The starting design is a 93-residue minibinder against a pyridoxamine 5'-phosphate oxidase N-terminal domain-containing protein from Actinomycetes. Every structure and binding outcome here is computed, and none comes from an experiment.

Target sequence: MTITPSAPAALSDDGLAFVREYHLATLTTLRPNGTPHVVAVGFTWDQEAGKARVITSGGSQKAVNAARGGYGAISSVDGGRWLTLEGPARVLDDPESVADAVQRYAERYRQPRINPARVVIEIDVTRILGTAAFKPAAEELTS

Starting design: GEVLFTEDEAVLATVDFVEDYLDILLLSDEQVAAIEARAREILAERGKADGLYSLADLRVVFLDMADRYAGGDEELLAEYRQEVSDAIAYLGR

The predicted pose of the binder on its target:
């Protein structure tokens, strides 16, 4: 039996609306000793790629933790609705990736100031937890 | 050579430090202006005749921000001081 690569993680239409709403979240990354570092962030969601992104400065603890190739989790809560997006994390610093992440951030929140030290924490989302309506309904195979 | 900053570059770096290292998000225009003014005040006290500031100068400004935003919480201030060191190291790479 051949293992079929899984599709990128995806949100339902309600989930997509939720991540476009103007609210912040937490980002959890792991310190070298395995304890969690948890701080407030803005984030954006790329449905086509299945990735969540945080813009920050490259030397920040969250960026340093993510650059070690660890795990990241973003959790957003609004009243009784909630969403966690988690998976392997990495840091991108090439101009094209930074510009794309800045544009996405500006569309959700507001235009960031120019920051020559800006990098992108990118989470390759492999698990989605939260309000059930934010996940796509199980597809029925009808053949 | 030494990494040097104009006054405007050092002030911008200070606002970025507060947002990205201290995680103070969605600063109002008034808050940004206050950070900028305090940074310029400290840099003026450093008195660089050529208008160029070193990483040592930025460290002084970043430590002032860390102390201000820690608001008397010593555990938070210790965390913020580590962020100052990390920020200065990154800017000097």

On the binder's first helix, Asp16 and Glu19 form salt bridges with target Arg113, while Asp20 and Tyr21 sit against target residues Thr56 to Ser60. In the following binder loop, Asp23 pairs with target Lys62, and Leu25 and Leu26 cover a largely nonpolar patch around target Leu24. The fourth helix adds contacts through Glu79 and Tyr90.

Each mutant carries one swap in the binder and is compared with the current lead, the best design so far.

## Mutant 1: Tyr90 to Phe

Tyr90, in the fourth helix, rests on target Gly58, Gly59 and Ala117. If we swap it for Phe, do we lose affinity?

Result: No, predicted affinity is kept. Phe meets the same residues, which suggests that the hydroxyl adds little. A tie leaves the current lead unchanged.

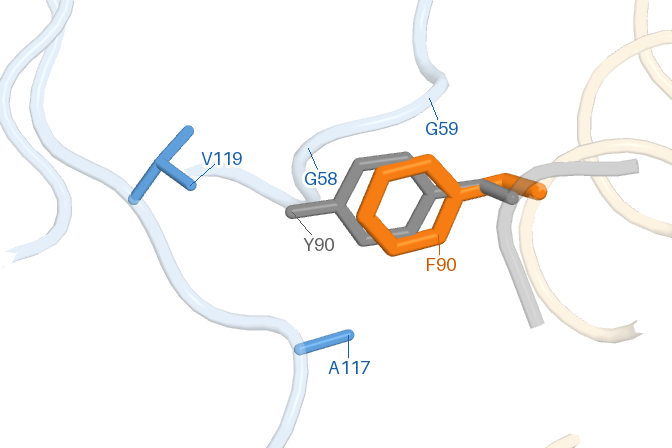
Tyr90 to Phe, with the old side chain gray, the new one orange, and target Gly58, Gly59, Ala117 and Val119 blue. Here and below, any dashes link polar atoms that lie close in one sampled model; only those that persist from model to model count as bonds in the text.

## Mutant 2: Leu25 to Lys

Loop residue Leu25 lies against target Leu24, Ala40 and Val41. Is binding lost with Lys here?

Result: No, it is predicted to be preserved, and the lead stays. Lys gives up target Val41 but still reaches Leu24 and Ala40, probably because its hydrocarbon stem can stand in for leucine.

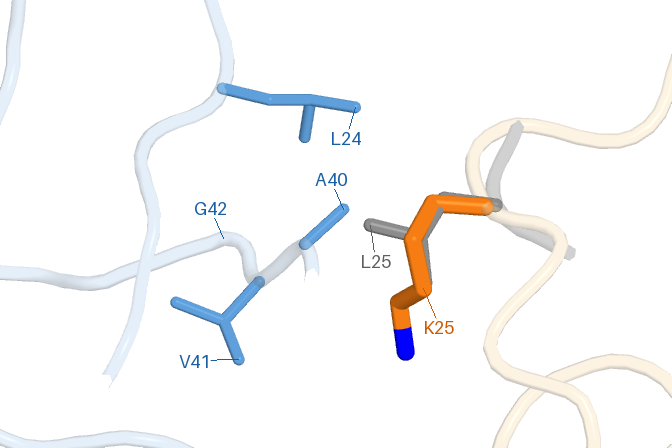
Leu25 to Lys beside target Leu24, Ala40, Val41 and Gly42.

## Mutant 3: Tyr21 to His

Tyr21, in the first helix, contacts target Ser57, Gly59 and Ser60 and hydrogen-bonds to the Gly59 backbone. Is the His mutant predicted to be the better binder?

Result: Yes, it is predicted better and becomes the current lead. His keeps only the contacts with target Gly59 and Ser60, without the hydrogen bond, so the contacts do not explain the gain. A smaller polar ring may fit more easily against this loop.

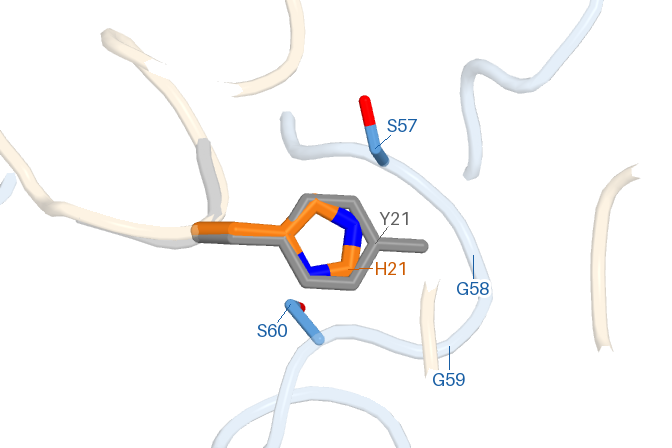
Tyr21 to His against target residues Ser57 to Ser60.

## Mutant 4: Asp20 to Arg

Asp20, in the first helix, nestles against target Thr56 and Ser57. It hydrogen-bonds to target Asn115 and to both the side chain and backbone of Ser57, while its own backbone bonds to target Lys62. Is the Arg mutant a stronger binder?

Result: No, it is predicted to be far weaker, so Asp stays. Arg bonds to the backbone of target Ile55, but loses the Ser57 and Asn115 bonds and brings its positive charge near target Arg118. Binder Asp16 picks up those two lost partners, yet both it and Glu19 lose their salt bridges to target Arg113. A long cation seems to upset a network suited to a short acid.

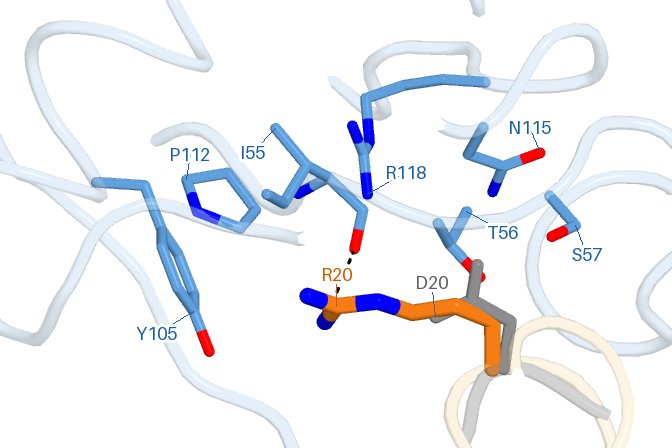
Asp20 to Arg among target residues including Ile55, Thr56, Ser57, Asn115 and Arg118.

## Mutant 5: Glu83 to Asn

In the current lead, Glu83 of the fourth helix hydrogen-bonds to the backbone of target Gln61. Would Asn be a step backward?

Result: No, the prediction is more like standing still, and Glu stays. The shorter Asn only grazes target Gln61, and binder Asp20 loses its bond to target Asn115. Neither bond appears essential.

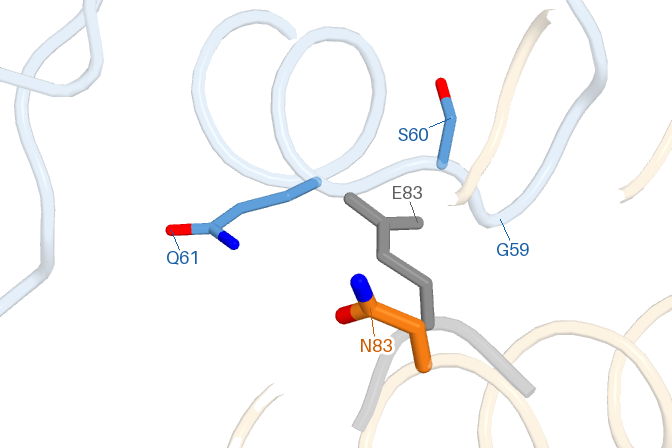
Glu83 to Asn near target Gly59, Ser60 and Gln61.

## Mutant 6: Asp86 to Asn

Asp86, also in the fourth helix, makes only faint contact with target Gly59. If we change it to Asn, do we lose affinity?

Result: No, we gain predicted affinity, and Asn86 joins His21 in the current lead. Asn hydrogen-bonds to target Gln61 and the Gly59 backbone, while binder Glu79 loses its bond to Gln61. The likely advantage is that an amide can donate a hydrogen bond to a backbone carbonyl, which a charged carboxylate cannot.

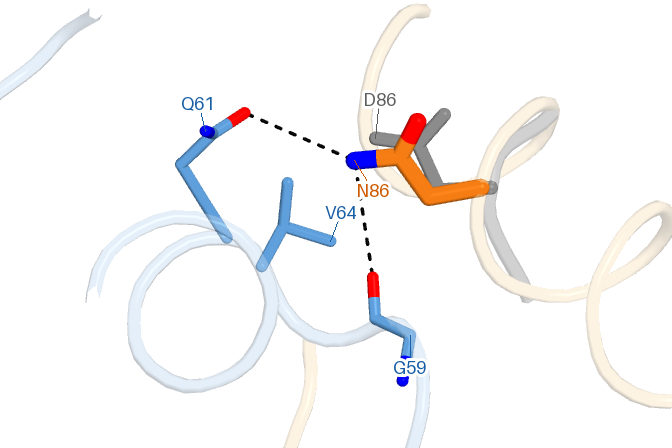
Asp86 to Asn with target Gly59, Gln61 and Val64.

## Mutant 7: Tyr90 to Ser

The ring of Tyr90 covers target Gly58, Gly59 and Ala117. Is binding lost with Ser in its place?

Result: Yes, predicted binding declines, and Tyr stays. Ser scarcely reaches the two glycines and misses the alanine. Glycines leave their backbone open for a flat ring to lie on, and Ser is probably too small to cover it.

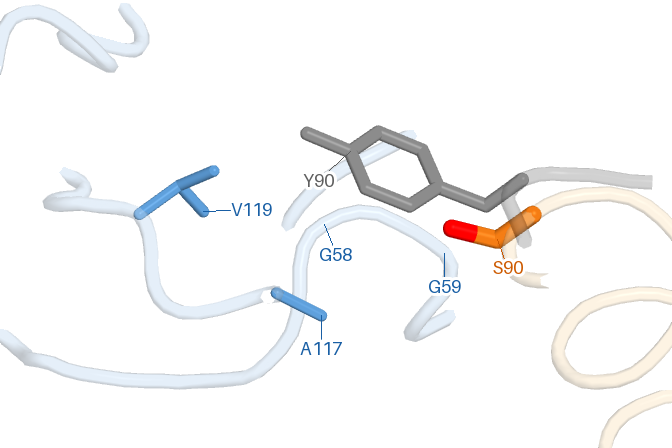
Tyr90 to Ser facing target Gly58, Gly59, Ala117 and Val119.

## Mutant 8: His21 to Ile

His21 sits against target Gly59 and Ser60. Is the Ile mutant predicted to be the better binder?

Result: No, it is predicted far worse, and His stays. Ile touches target Ser57 and Ser60 but leaves Gly59, and binder Asp16 loses its salt bridge to target Arg113. A branched, nonpolar side chain may be a poor match for this polar loop.

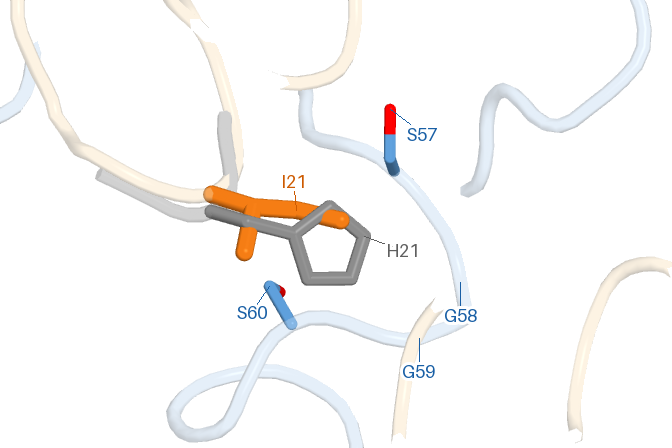
His21 to Ile beside target residues Ser57 to Ser60.

## Mutant 9: His21 to Leu

Leu branches farther from the backbone than Ile does. With Leu replacing His21, the partner of target Gly59 and Ser60, is the binder stronger?

Result: No, it is modelled as much weaker, and His again stays. Leu finds no lasting contact with the target. Binder Asp20 also rearranges, losing hydrogen bonds to target Lys62 and Asn115 and gaining one to Thr56. Together, the two aliphatic swaps suggest that this position prefers a flat, polar ring.

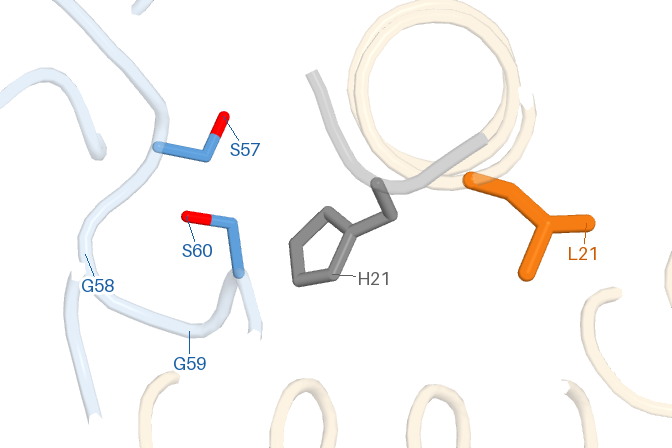
His21 to Leu beside target residues Ser57 to Ser60.

## Mutant 10: Arg93 to Asn

The binder's terminal Arg93 just brushes the target's Asp93. Would Asn be a step backward for this binder?

Result: No, predicted binding holds level, and the lead is unchanged. Asn has no steady partner on the target, so the glancing contact between opposite charges was probably worth little.

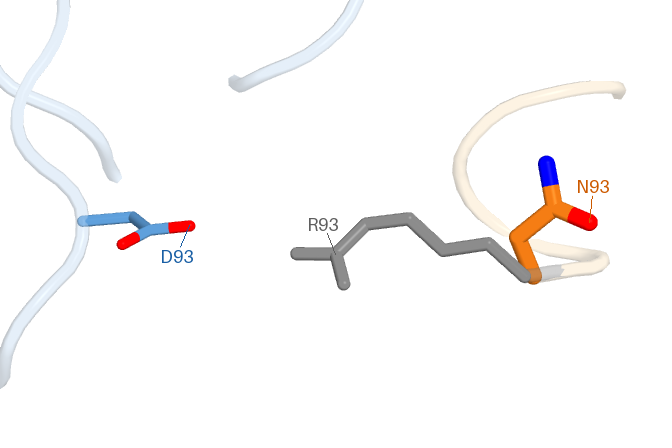
Binder Arg93 to Asn near target Asp93.

## Mutant 11: Leu25 to Tyr

Leu25 occupies the patch formed by target Leu24, Ala40 and Val41. If we put Tyr there, do we lose affinity?

Result: No, computed affinity is about the same, and the lead stays. Tyr keeps those contacts and adds hydrogen bonds to target Tyr105 and the Gly42 backbone. Losses elsewhere may cancel the benefit: binder Leu26 leaves target Tyr22, and binder Leu27 and Asp20 lose their bonds to target Arg110 and Asn115, respectively.

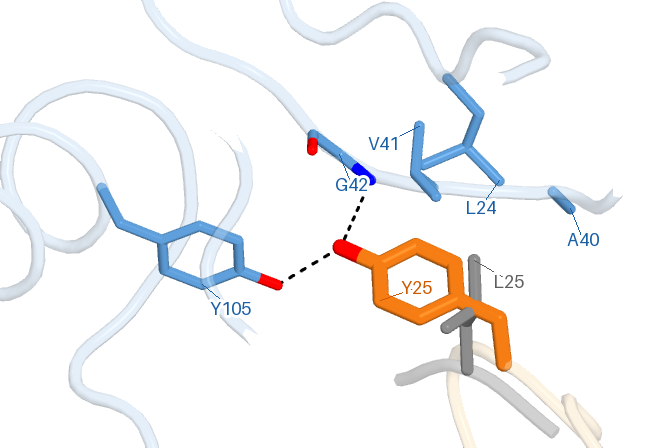
Leu25 to Tyr with target Leu24, Ala40, Val41, Gly42 and Tyr105.

## Mutant 12: Leu27 to Gln

Loop residue Leu27 hydrogen-bonds through its backbone to target Arg110. Is binding lost with Gln here?

Result: No, it is preserved in the prediction, and Leu stays. Gln instead bonds to target Tyr22 and touches Leu24, while binder Leu26 loses contact with both. Binder Asp23 gains a bond to target His37, and binder Asp20 loses its bond to target Asn115. It looks like an even trade.

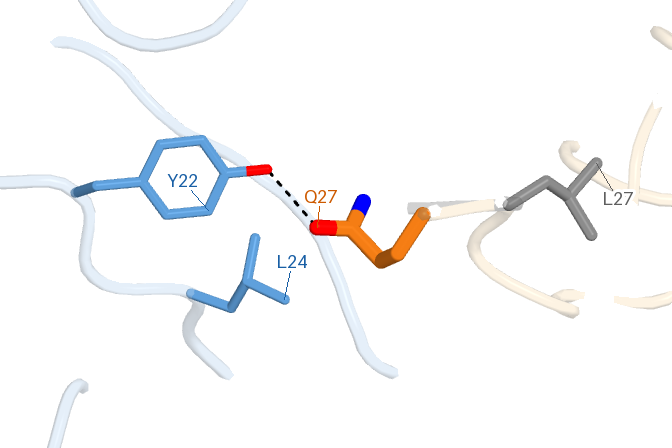
Leu27 to Gln near target Tyr22 and Leu24, with the old binder overlaid on the new pose.

## Mutant 13: Leu25 to Pro

The current lead still has Leu25 against target Leu24, Ala40 and Val41. Is the Pro mutant predicted to be the better binder?

Result: Yes, it is predicted better, and Pro25 is carried forward with His21 and Asn86. Pro holds the same patch, and binder Leu26 now reaches target Tyr105 and Tyr109, although binder Asp20 loses its bond to target Asn115. Since Leu, Lys and Tyr fare alike here, the gain plausibly comes from proline restricting the backbone and placing its neighbour well.

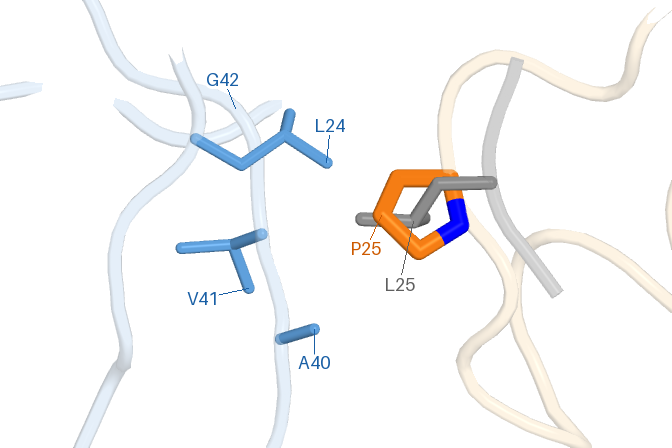
Leu25 to Pro against target Leu24, Ala40, Val41 and Gly42.

## Mutant 14: Asp23 to Asn

Asp23, in the same loop, touches target Val39 and forms a salt bridge with target Lys62. Is the Asn mutant a stronger binder?

Result: No, it is expected to bind about as well, so Asp stays. Asn keeps both partners, with a hydrogen bond in place of the salt bridge. A neutral acceptor appears to be enough.

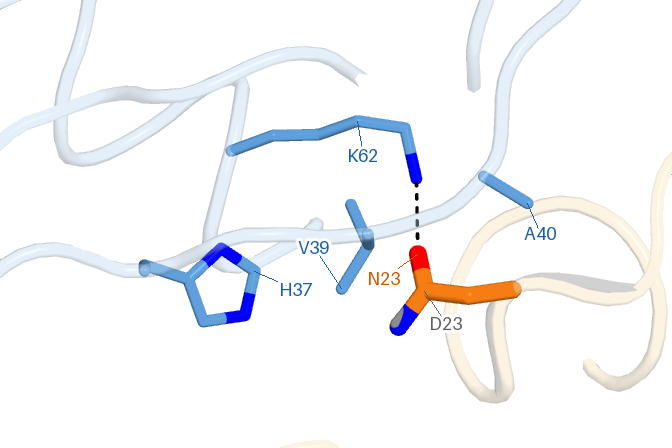
Asp23 to Asn among target His37, Val39, Ala40 and Lys62.

## Mutant 15: Val32 to Ile

Val32, in the second helix, is only just within reach of target Arg113. Would Ile be a step backward?

Result: No, the design stands still in the prediction, and Val stays. Ile makes the same marginal contact, so its extra carbon seems to find little to press against.

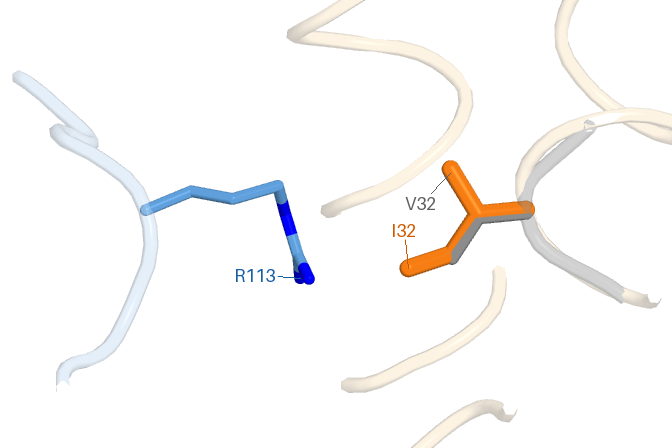
Val32 to Ile near target Arg113.

## Mutant 16: Tyr90 to Trp

Tyr90 still lies over target Gly58, Gly59 and Ala117. If we enlarge it to Trp, do we lose affinity?

Result: No, modelled affinity is kept, and the lead is unchanged. Trp covers both glycines and exchanges target Ala117 for Val119, while binder Asp20 regains its bond to target Asn115. Taken with Phe and Ser, this suggests that having a ring matters more than which ring it is.

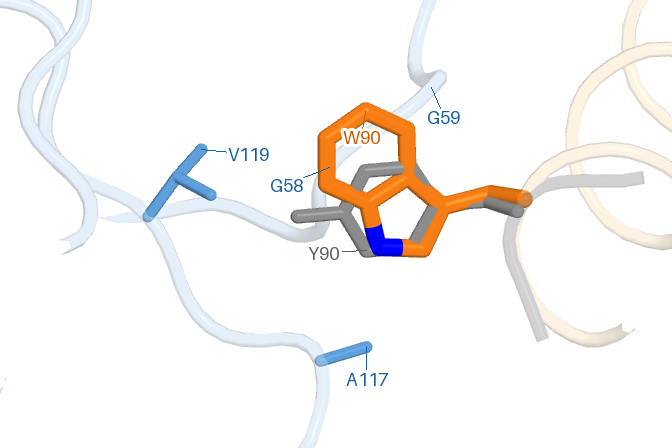
Tyr90 to Trp over target Gly58, Gly59, Ala117 and Val119.

## Mutant 17: Leu12 to Ser

Leu12, in the first helix, lightly touches target Arg113. Is binding lost with Ser here?

Result: No, predicted binding is preserved, and Leu stays. Ser hydrogen-bonds to target Arg113 through both side chain and backbone, and binder Asp20 regains its bond to target Asn115. Binder Glu19 loses its salt bridge to that arginine, which may offset these gains.

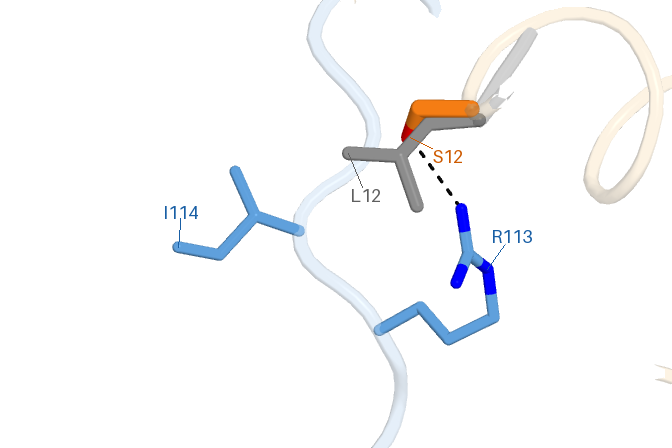
Leu12 to Ser beside target Arg113 and Ile114.

## The best design and what this target wants

The best design combines Tyr21 to His, Leu25 to Pro and Asp86 to Asn. It is predicted to bind far better than the start, and its interface is modelled with confidence.

Final design: GEVLFTEDEAVLATVDFVEDHLDIPLLSDEQVAAIEARAREILAERGKADGLYSLADLRVVFLDMADRYAGGDEELLAEYRQEVSNAIAYLGR

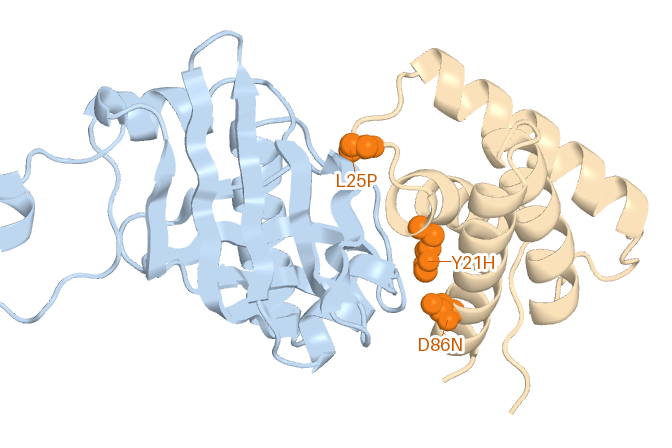
The final complex, with the target pale blue, the binder pale orange, and the changed side chains His21, Pro25 and Asn86 as orange spheres.

On the binder's first helix, the predictions favor a short acid at position 20, bonded to target Ser57, and the compact polar ring of His at 21, against target Gly59 and Ser60. Binder Asp16 and Glu19 pair with target Arg113, though neither was swapped.

In the loop, they favor Pro at 25, with binder Leu26 lying against target Tyr22, Leu24, Tyr105, Tyr109 and Arg110. Either Asp or Asn at 23 can partner target Lys62.

On the fourth helix, they favor an aromatic ring at 90, over target Gly58 and Gly59, and Asn over Asp at 86. The hydrogen bonds of Asn86 are not among the final model's contacts, so the reason for that preference is uncertain.

The predictions argue against Arg at 20, Ile or Leu at 21, and Ser at 90. They show little response to the swaps at 12, 27, 32, 83 and 93, and a new hydrogen bond is no guarantee of a gain, especially when it displaces other contacts.